# Editing an antibody against a GntR-type protein

The starting design was an antibody Fv modelled against an HTH gntR-type domain-containing protein from Arthrobacter.

Target sequence: MLIRLTPDNASPLHEQIAGAIRQGILEGSLVDGERLPAAKALGESLGVSLHTVLHAYQDLRGQGLIELRRGRGAVVTAPETASREHATRILDEAARQLAGLGLSTETTLALFRQRLDRGKAS

Starting design: VH: QVQLVESGGGLVQPGGSLRLSCAASGLTFSYSAMNWVRQAPGKGLEWVSVIIWKDQTYYADSVKGRFTISRHNSKNTLYLEMNSLRPEDTAVYYCARALFPILLGMNVWGQGTTVTVSS VL: DIQLTQSPSSLSASVGDRVTITCQASQDIGHNLNWYQQKPGKAPKLLIYDADFLRTGVPSRFSASGSGTDFTFTISSLQPEDIATYYCQHLYLGSIPSATFGGGTKVEIK

Predicted structure:
Amino acid sequence: MLIRLTPDNASPLHEQIAGAIRQGILEGSLVDGERLPAAKALGESLGVSLHTVLHAYQDLRGQGLIELRRGRGAVVTAPETASREHATRILDEAARQLAGLGLSTETTLALFRQRLDRGKAS
Amino acid sequence: QVQLVESGGGLVQPGGSLRLSCAASGLTFSYSAMNWVRQAPGKGLEWVSVIIWKDQTYYADSVKGRFTISRHNSKNTLYLEMNSLRPEDTAVYYCARALFPILLGMNVWGQGTTVTVSS
Amino acid sequence: DIQLTQSPSSLSASVGDRVTITCQASQDIGHNLNWYQQKPGKAPKLLIYDADFLRTGVPSRFSASGSGTDFTFTISSLQPEDIATYYCQHLYLGSIPSATFGGGTKVEIK
């Protein structure tokens, strides 16, 4: 399966799978309550191990984007559209203000991750 | 909301050329396999071409060497450049998106643009 | 080249009837088969993906099964709004990407 999940992509295969599903949810192509294939079936279709798909599904569950149902695959649990739109407006303003600081993207993301983790502890 | 809108169809003589466009909104191409699918009058659906990650392109044998699929990611626009057109290329041309790499079928379709190849 | 053979090419049934459409692949395609509905003058609509997964919002009277080379699509109780042409489709983006459609099955009310 040389081109389905390209080896020249720096991202691990499980991140590529999770990323595609997350993008589908964010754009509304995968709606709340939509069912995804069982992890075994998806792994067979993609030519990747069951473990790789389960890793992706567990990451999505940890992010609150899916629920897992035994033997039946996953069900999308997308956040409400209004909350996503509000979050986008906040992030756009933050990105505009940060653009002039000269930080690398990686440094900026690391700082943002740190702030999010502290915000959750509050 | 995800939407695809095709344009650029028309009447062209055999041997001529035509360029189709498909404007996308509400999706990004990073996680999309973008397809062209055609349907001749009164006939079934025929897959034409796909472009995926890193602009890898693939074609049905019936159009290979004559058609070129491309995209402009920042404009969210898909193209089909058609050369050496033949009467059998007469069809409605749809653009359609599958969510790459999870292969959930072509879940977004445009309404189509008509190409007529006739003397 | 993967070919999909749909049967029948057309059928006529009464409201409430069970309708069955088959799709046979020329080689083993695993679960990589989708089903589409196309009403006259409109673009196709994806109903079922990955052999048997019904899309959210598609009525439960639609179902499908199969793997490998033999696939079945069923409408358990045909309704007037189900008049359409139905297509099976293989979409595979592996080492040599392929996509192909079956020839279609036109479903009419008699």

Antibody residues carry the prefix H: (heavy chain) or L: (light chain), and target residues carry none. Numbering is sequential along each chain. All structures and outcomes here are a model's predictions, plausible but untested by experiment.

CDR-H3 laid nonpolar side chains across the target: H:L99 on G24 and L30, H:P101 on L5 and A20, H:I102 on I21, and H:L104 on P37. Beside them, H:R97 formed a salt bridge with E27 and a hydrogen bond to S29. The light chain lay along the loop from V31 to P37 and reached S45 on a nearby helix.

## 1. H:P101→I

The proline in CDR-H3 rested against L5 and A20. Replacing it with isoleucine was predicted to be deleterious, and the variant had no reliable pose. Isoleucine is also nonpolar, so the cost may have come from its branched shape or from losing proline's restraint on the backbone.

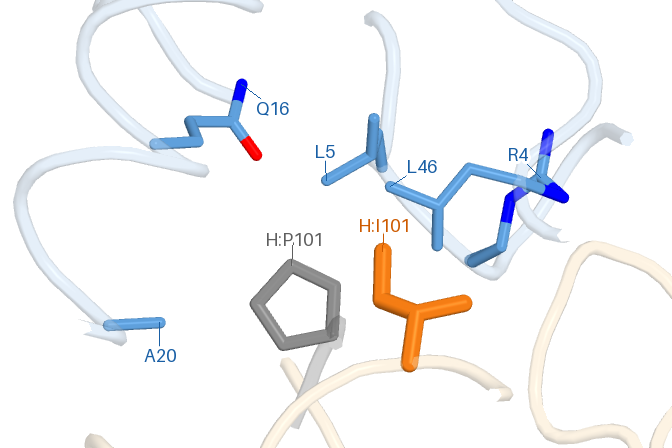
H:P101→I overlaid on the earlier pose near L5 and A20, with the old side chain gray, the new one orange and target residues blue. Dashes in these pictures mark polar contacts in a single prediction; the text goes by what most predictions agree on, which may be fewer bonds.

## 2. H:P101→Y and L:F53→Y

Tyrosine replaced both that proline and L:F53, a CDR-L2 residue lying against P37. The pair underperformed in silico, and the model could not place the antibody with confidence. Losing the proline again was a plausible cause, though the two edits could not be separated.

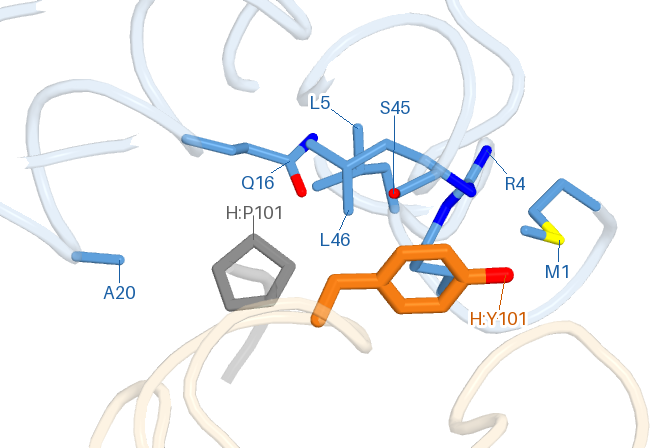
H:P101→Y overlaid on the earlier pose near L5, Q16 and A20.

## 3. L:D50→E and L:S95→P

Both original residues were peripheral: L:D50 in CDR-L2 grazed P37 and A41, while L:S95 in CDR-L3 brushed M1, L2 and I3. Together the edits were predicted to be neutral, and neither was kept. The longer glutamate settled against P37, and the proline skimmed L46 and G47. These modest changes apparently added little.

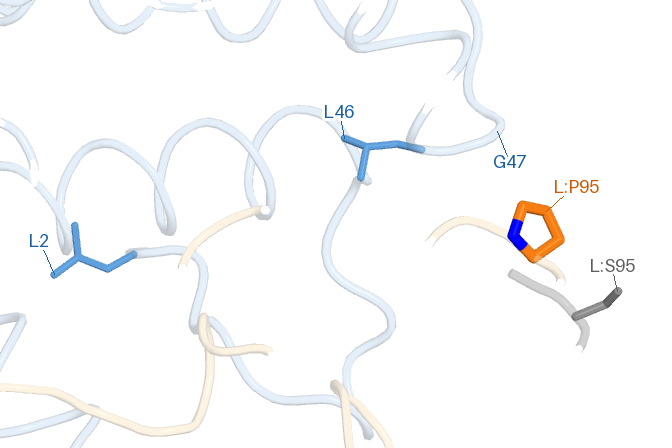
L:S95→P with the target's L2, L46 and G47.

## 4. L:F53→D

Here the aromatic ring against P37 gave way to a small acidic group. Predicted binding was essentially unchanged, so the starting design remained the running best. The aspartate formed a salt bridge with R35, which may have roughly repaid the lost packing.

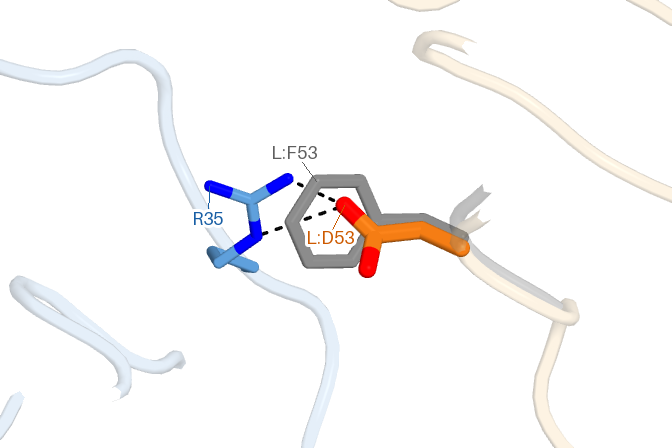
L:F53→D beside R35, with the old binder overlaid on the new pose.

## 5. L:G94→T

This CDR-L3 glycine made only glancing contact with M1 and I3. Threonine was computed to be favorable, and the variant became the running best. The new side chain packed against S45, while H:W53 gained contact with Q16 and L:F53 with E34. In this setting, the benefit may have come from added packing or from a small resettling of the whole interface.

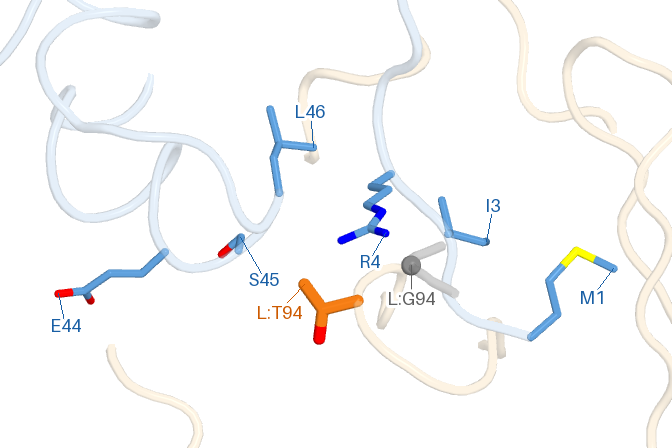
L:G94→T near M1, I3, S45 and L46.

## 6. L:F53→R and L:T94→G

L:F53, now lying against E34 and R35, became arginine, and the threonine on S45 returned to glycine. The combination was predicted to diminish binding sharply, and it was dropped. No dependable pose emerged. A positive charge beside R35 could have been repelled, but the simultaneous loss of threonine left the cause uncertain.

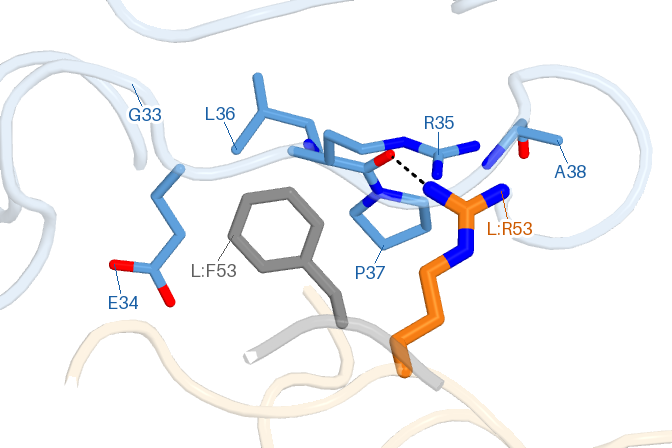
L:F53→R beside E34, R35 and P37.

## 7. H:K54→N and H:L99→N

Asparagine replaced H:K54, which touched D8 from CDR-H2, and H:L99, which covered G24 and L30. This variant was computed to be strongly unfavorable, with no convincing placement on the target. It removed both a positive charge near an aspartate and a nonpolar side chain from a nonpolar patch. Either loss could have mattered.

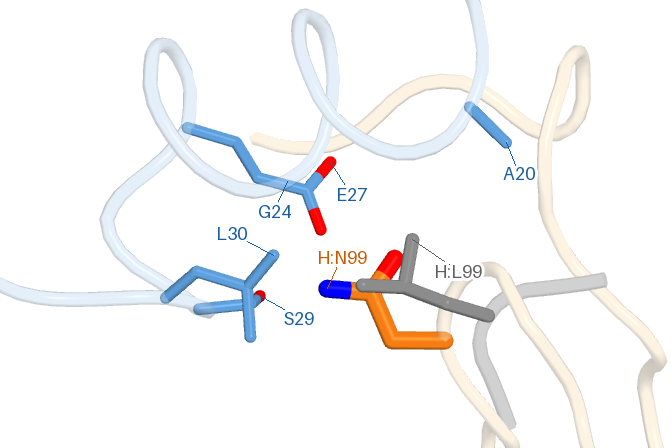
H:L99→N overlaid on the earlier pose near G24 and L30.

## 8. H:W53→Q

The bulky CDR-H2 tryptophan leaned on L5 and Q16. Glutamine outperformed it in silico and was carried into the running best. The new residue only brushed those same neighbors, so its contacts did not explain the gain. Perhaps a smaller, flexible side chain let the surrounding loops sit more comfortably.

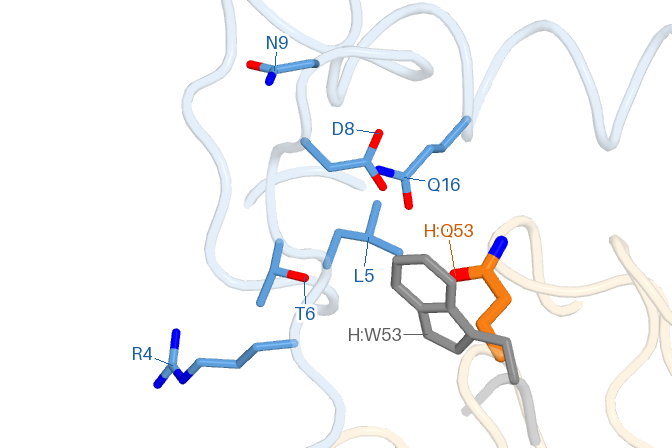
H:W53→Q near L5, D8 and Q16.

## 9. L:Y49→F

This framework tyrosine hydrogen-bonded to the backbone of R35, and the edit removed only its hydroxyl. The change was predicted to be severely deleterious, leaving the pose unresolved. Phenylalanine retains the ring but cannot make that bond, which suggested that the hydroxyl anchored the light chain to the target's loop.

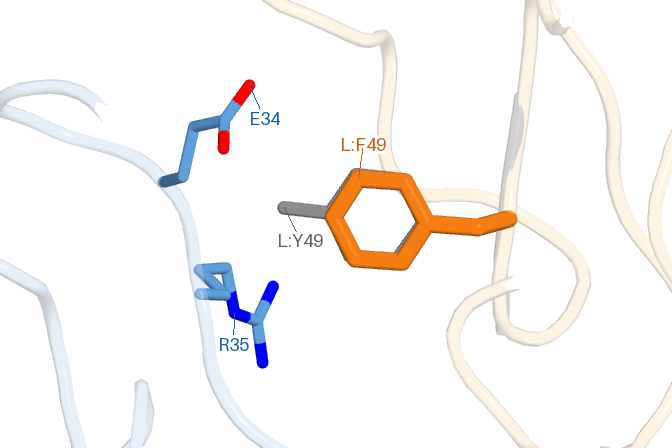
L:Y49→F overlaid on the earlier pose beside E34 and R35.

## 10. L:F53→I and L:L93→S

L:F53 lay against R35, and L:L93 in CDR-L3 against S45. Changing both was predicted to boost binding, and both edits joined the running best.

Isoleucine kept the contact with R35, whereas serine made no consistent contact with the target. Elsewhere, H:L103 packed on S45, H:I102 reached A20, and the H:T28 backbone hydrogen-bonded to Q23. Trimming the light chain may have let the heavy chain settle closer, although neither edit could be credited alone.

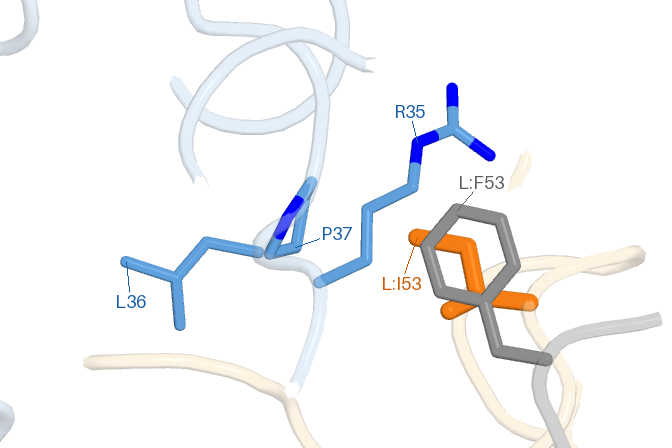
L:F53→I beside R35, L36 and P37.

## 11. L:T94→G

The threonine, by now resting on L46, was reverted on its own. The result was computed to be neutral, and threonine stayed. Glycine had no lasting contact with the target, so threonine's earlier advantage seemed to depend on its surroundings. The added heavy-chain contacts may have made it dispensable.

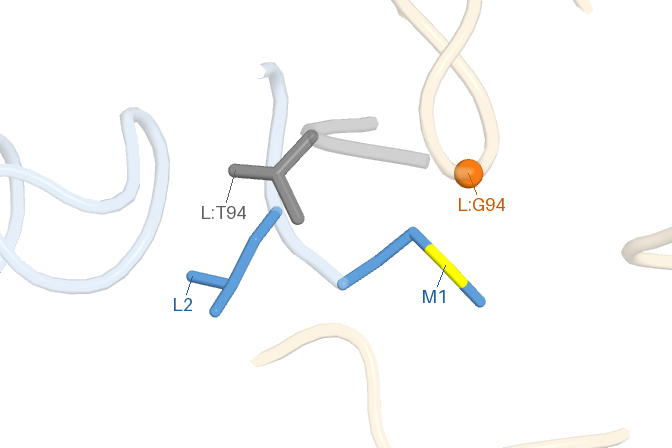
L:T94→G near M1 and L2, with the old binder overlaid on the new pose.

## 12. L:H31→N and L:T94→R

L:H31 in CDR-L1 grazed A41, and L:T94 still sat on L46. The double edit made no appreciable difference in silico and was not retained. Asparagine also grazed A41, arginine brushed M1, L2 and I3, and H:F100 picked up packing on L5. Both edited sites appeared to be tolerant edges of this interface.

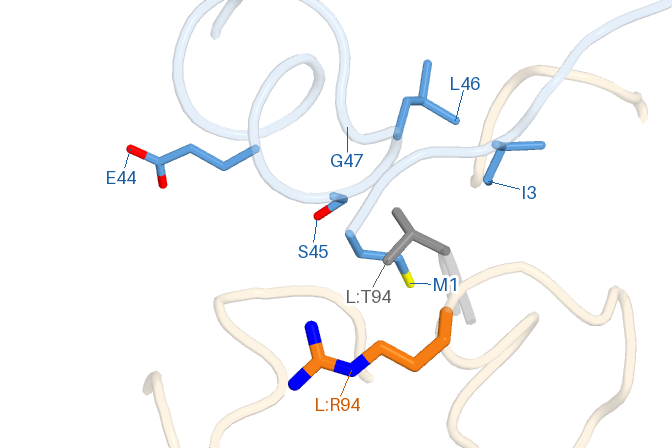
L:T94→R near M1, I3, S45 and L46.

## 13. L:R55→I

This CDR-L2 arginine had formed a salt bridge with E34 in the starting design, but in the running best it only skirted S29 and E34. Isoleucine was computed to be highly unfavorable and gave no trustworthy pose. Such faint contacts did not explain so large a drop. The arginine may have offset nearby negative charge or supported the antibody's own structure.

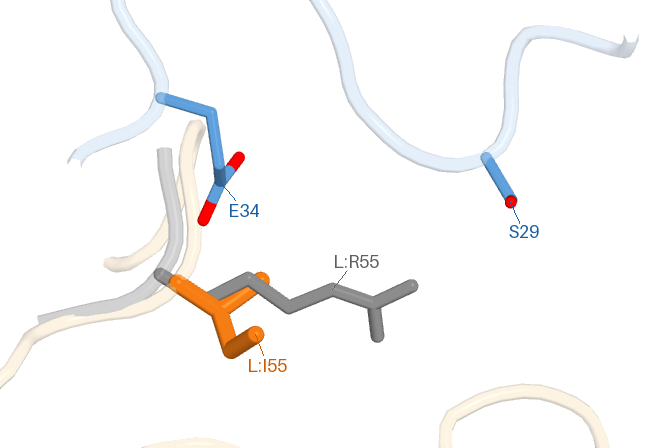
L:R55→I overlaid on the earlier pose near S29 and E34.

## 14. H:L99→H

The leucine covering G24 and L30 was exchanged for histidine. It underperformed in silico, so leucine remained. Histidine only skimmed A20, G24, E27, S29 and L30, and the H:T28 backbone lost its hydrogen bond to Q23. A flat, polar ring probably fitted this patch less snugly, consistent with the earlier variant that placed asparagine here.

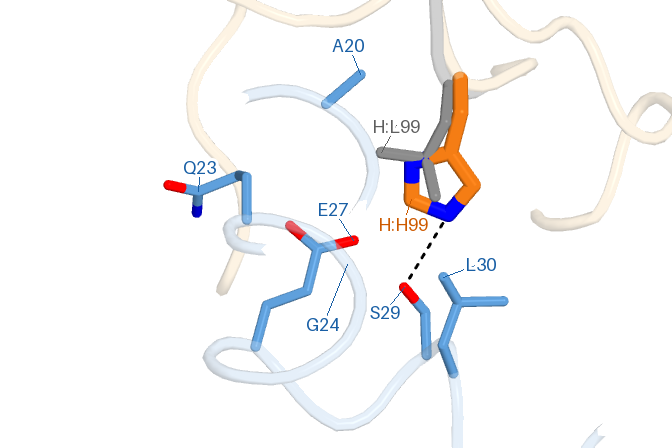
H:L99→H among A20, G24, E27, S29 and L30.

## What this target wants

The best design overall was variant 10, carrying H:W53→Q, L:F53→I, L:L93→S and L:G94→T. It far outperformed the start in silico, with moderate confidence in its predicted interface.

Final design: VH: QVQLVESGGGLVQPGGSLRLSCAASGLTFSYSAMNWVRQAPGKGLEWVSVIIQKDQTYYADSVKGRFTISRHNSKNTLYLEMNSLRPEDTAVYYCARALFPILLGMNVWGQGTTVTVSS VL: DIQLTQSPSSLSASVGDRVTITCQASQDIGHNLNWYQQKPGKAPKLLIYDADILRTGVPSRFSASGSGTDFTFTISSLQPEDIATYYCQHLYSTSIPSATFGGGTKVEIK

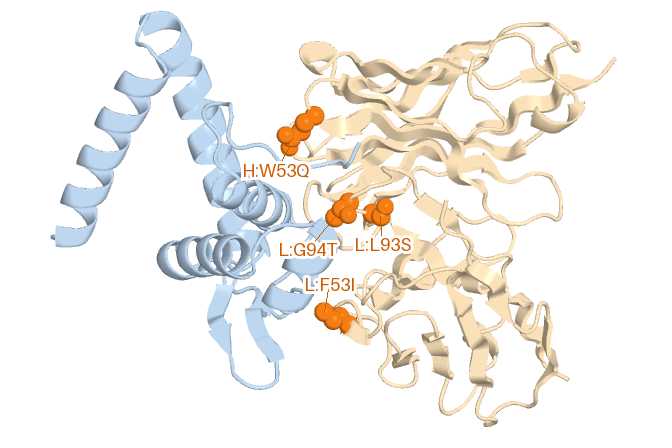
The final complex, with the target pale blue, the binder pale orange and side chains that differ from the start as orange spheres.

The predictions favored a nonpolar CDR-H3 core, with leucine at H:99 against G24 and L30, and proline at H:101 against L5, Q16 and I17. H:I102, H:L103 and H:L104 extended that surface toward I21, L46 and P37, though they were never edited.

Polar contacts framed the core. The clearest preference was for tyrosine at L:49, whose hydroxyl reached E34 and the R35 backbone. Arginine was also favored over isoleucine at L:55. The final model included salt bridges from H:R97 to E27 and from H:K54 to D8, plus hydrogen bonds from H:T28 to Q23 and from L:T56 to E34, but none was tested in isolation.

At the edges, the predictions favored glutamine over tryptophan at H:53, and isoleucine at L:53 together with serine at L:93, while L:94 became tolerant once those were in place. They argued against polar replacements for H:L99, bulkier residues at H:101, removing the L:Y49 hydroxyl and, more tentatively, placing a positive charge at L:53 beside R35.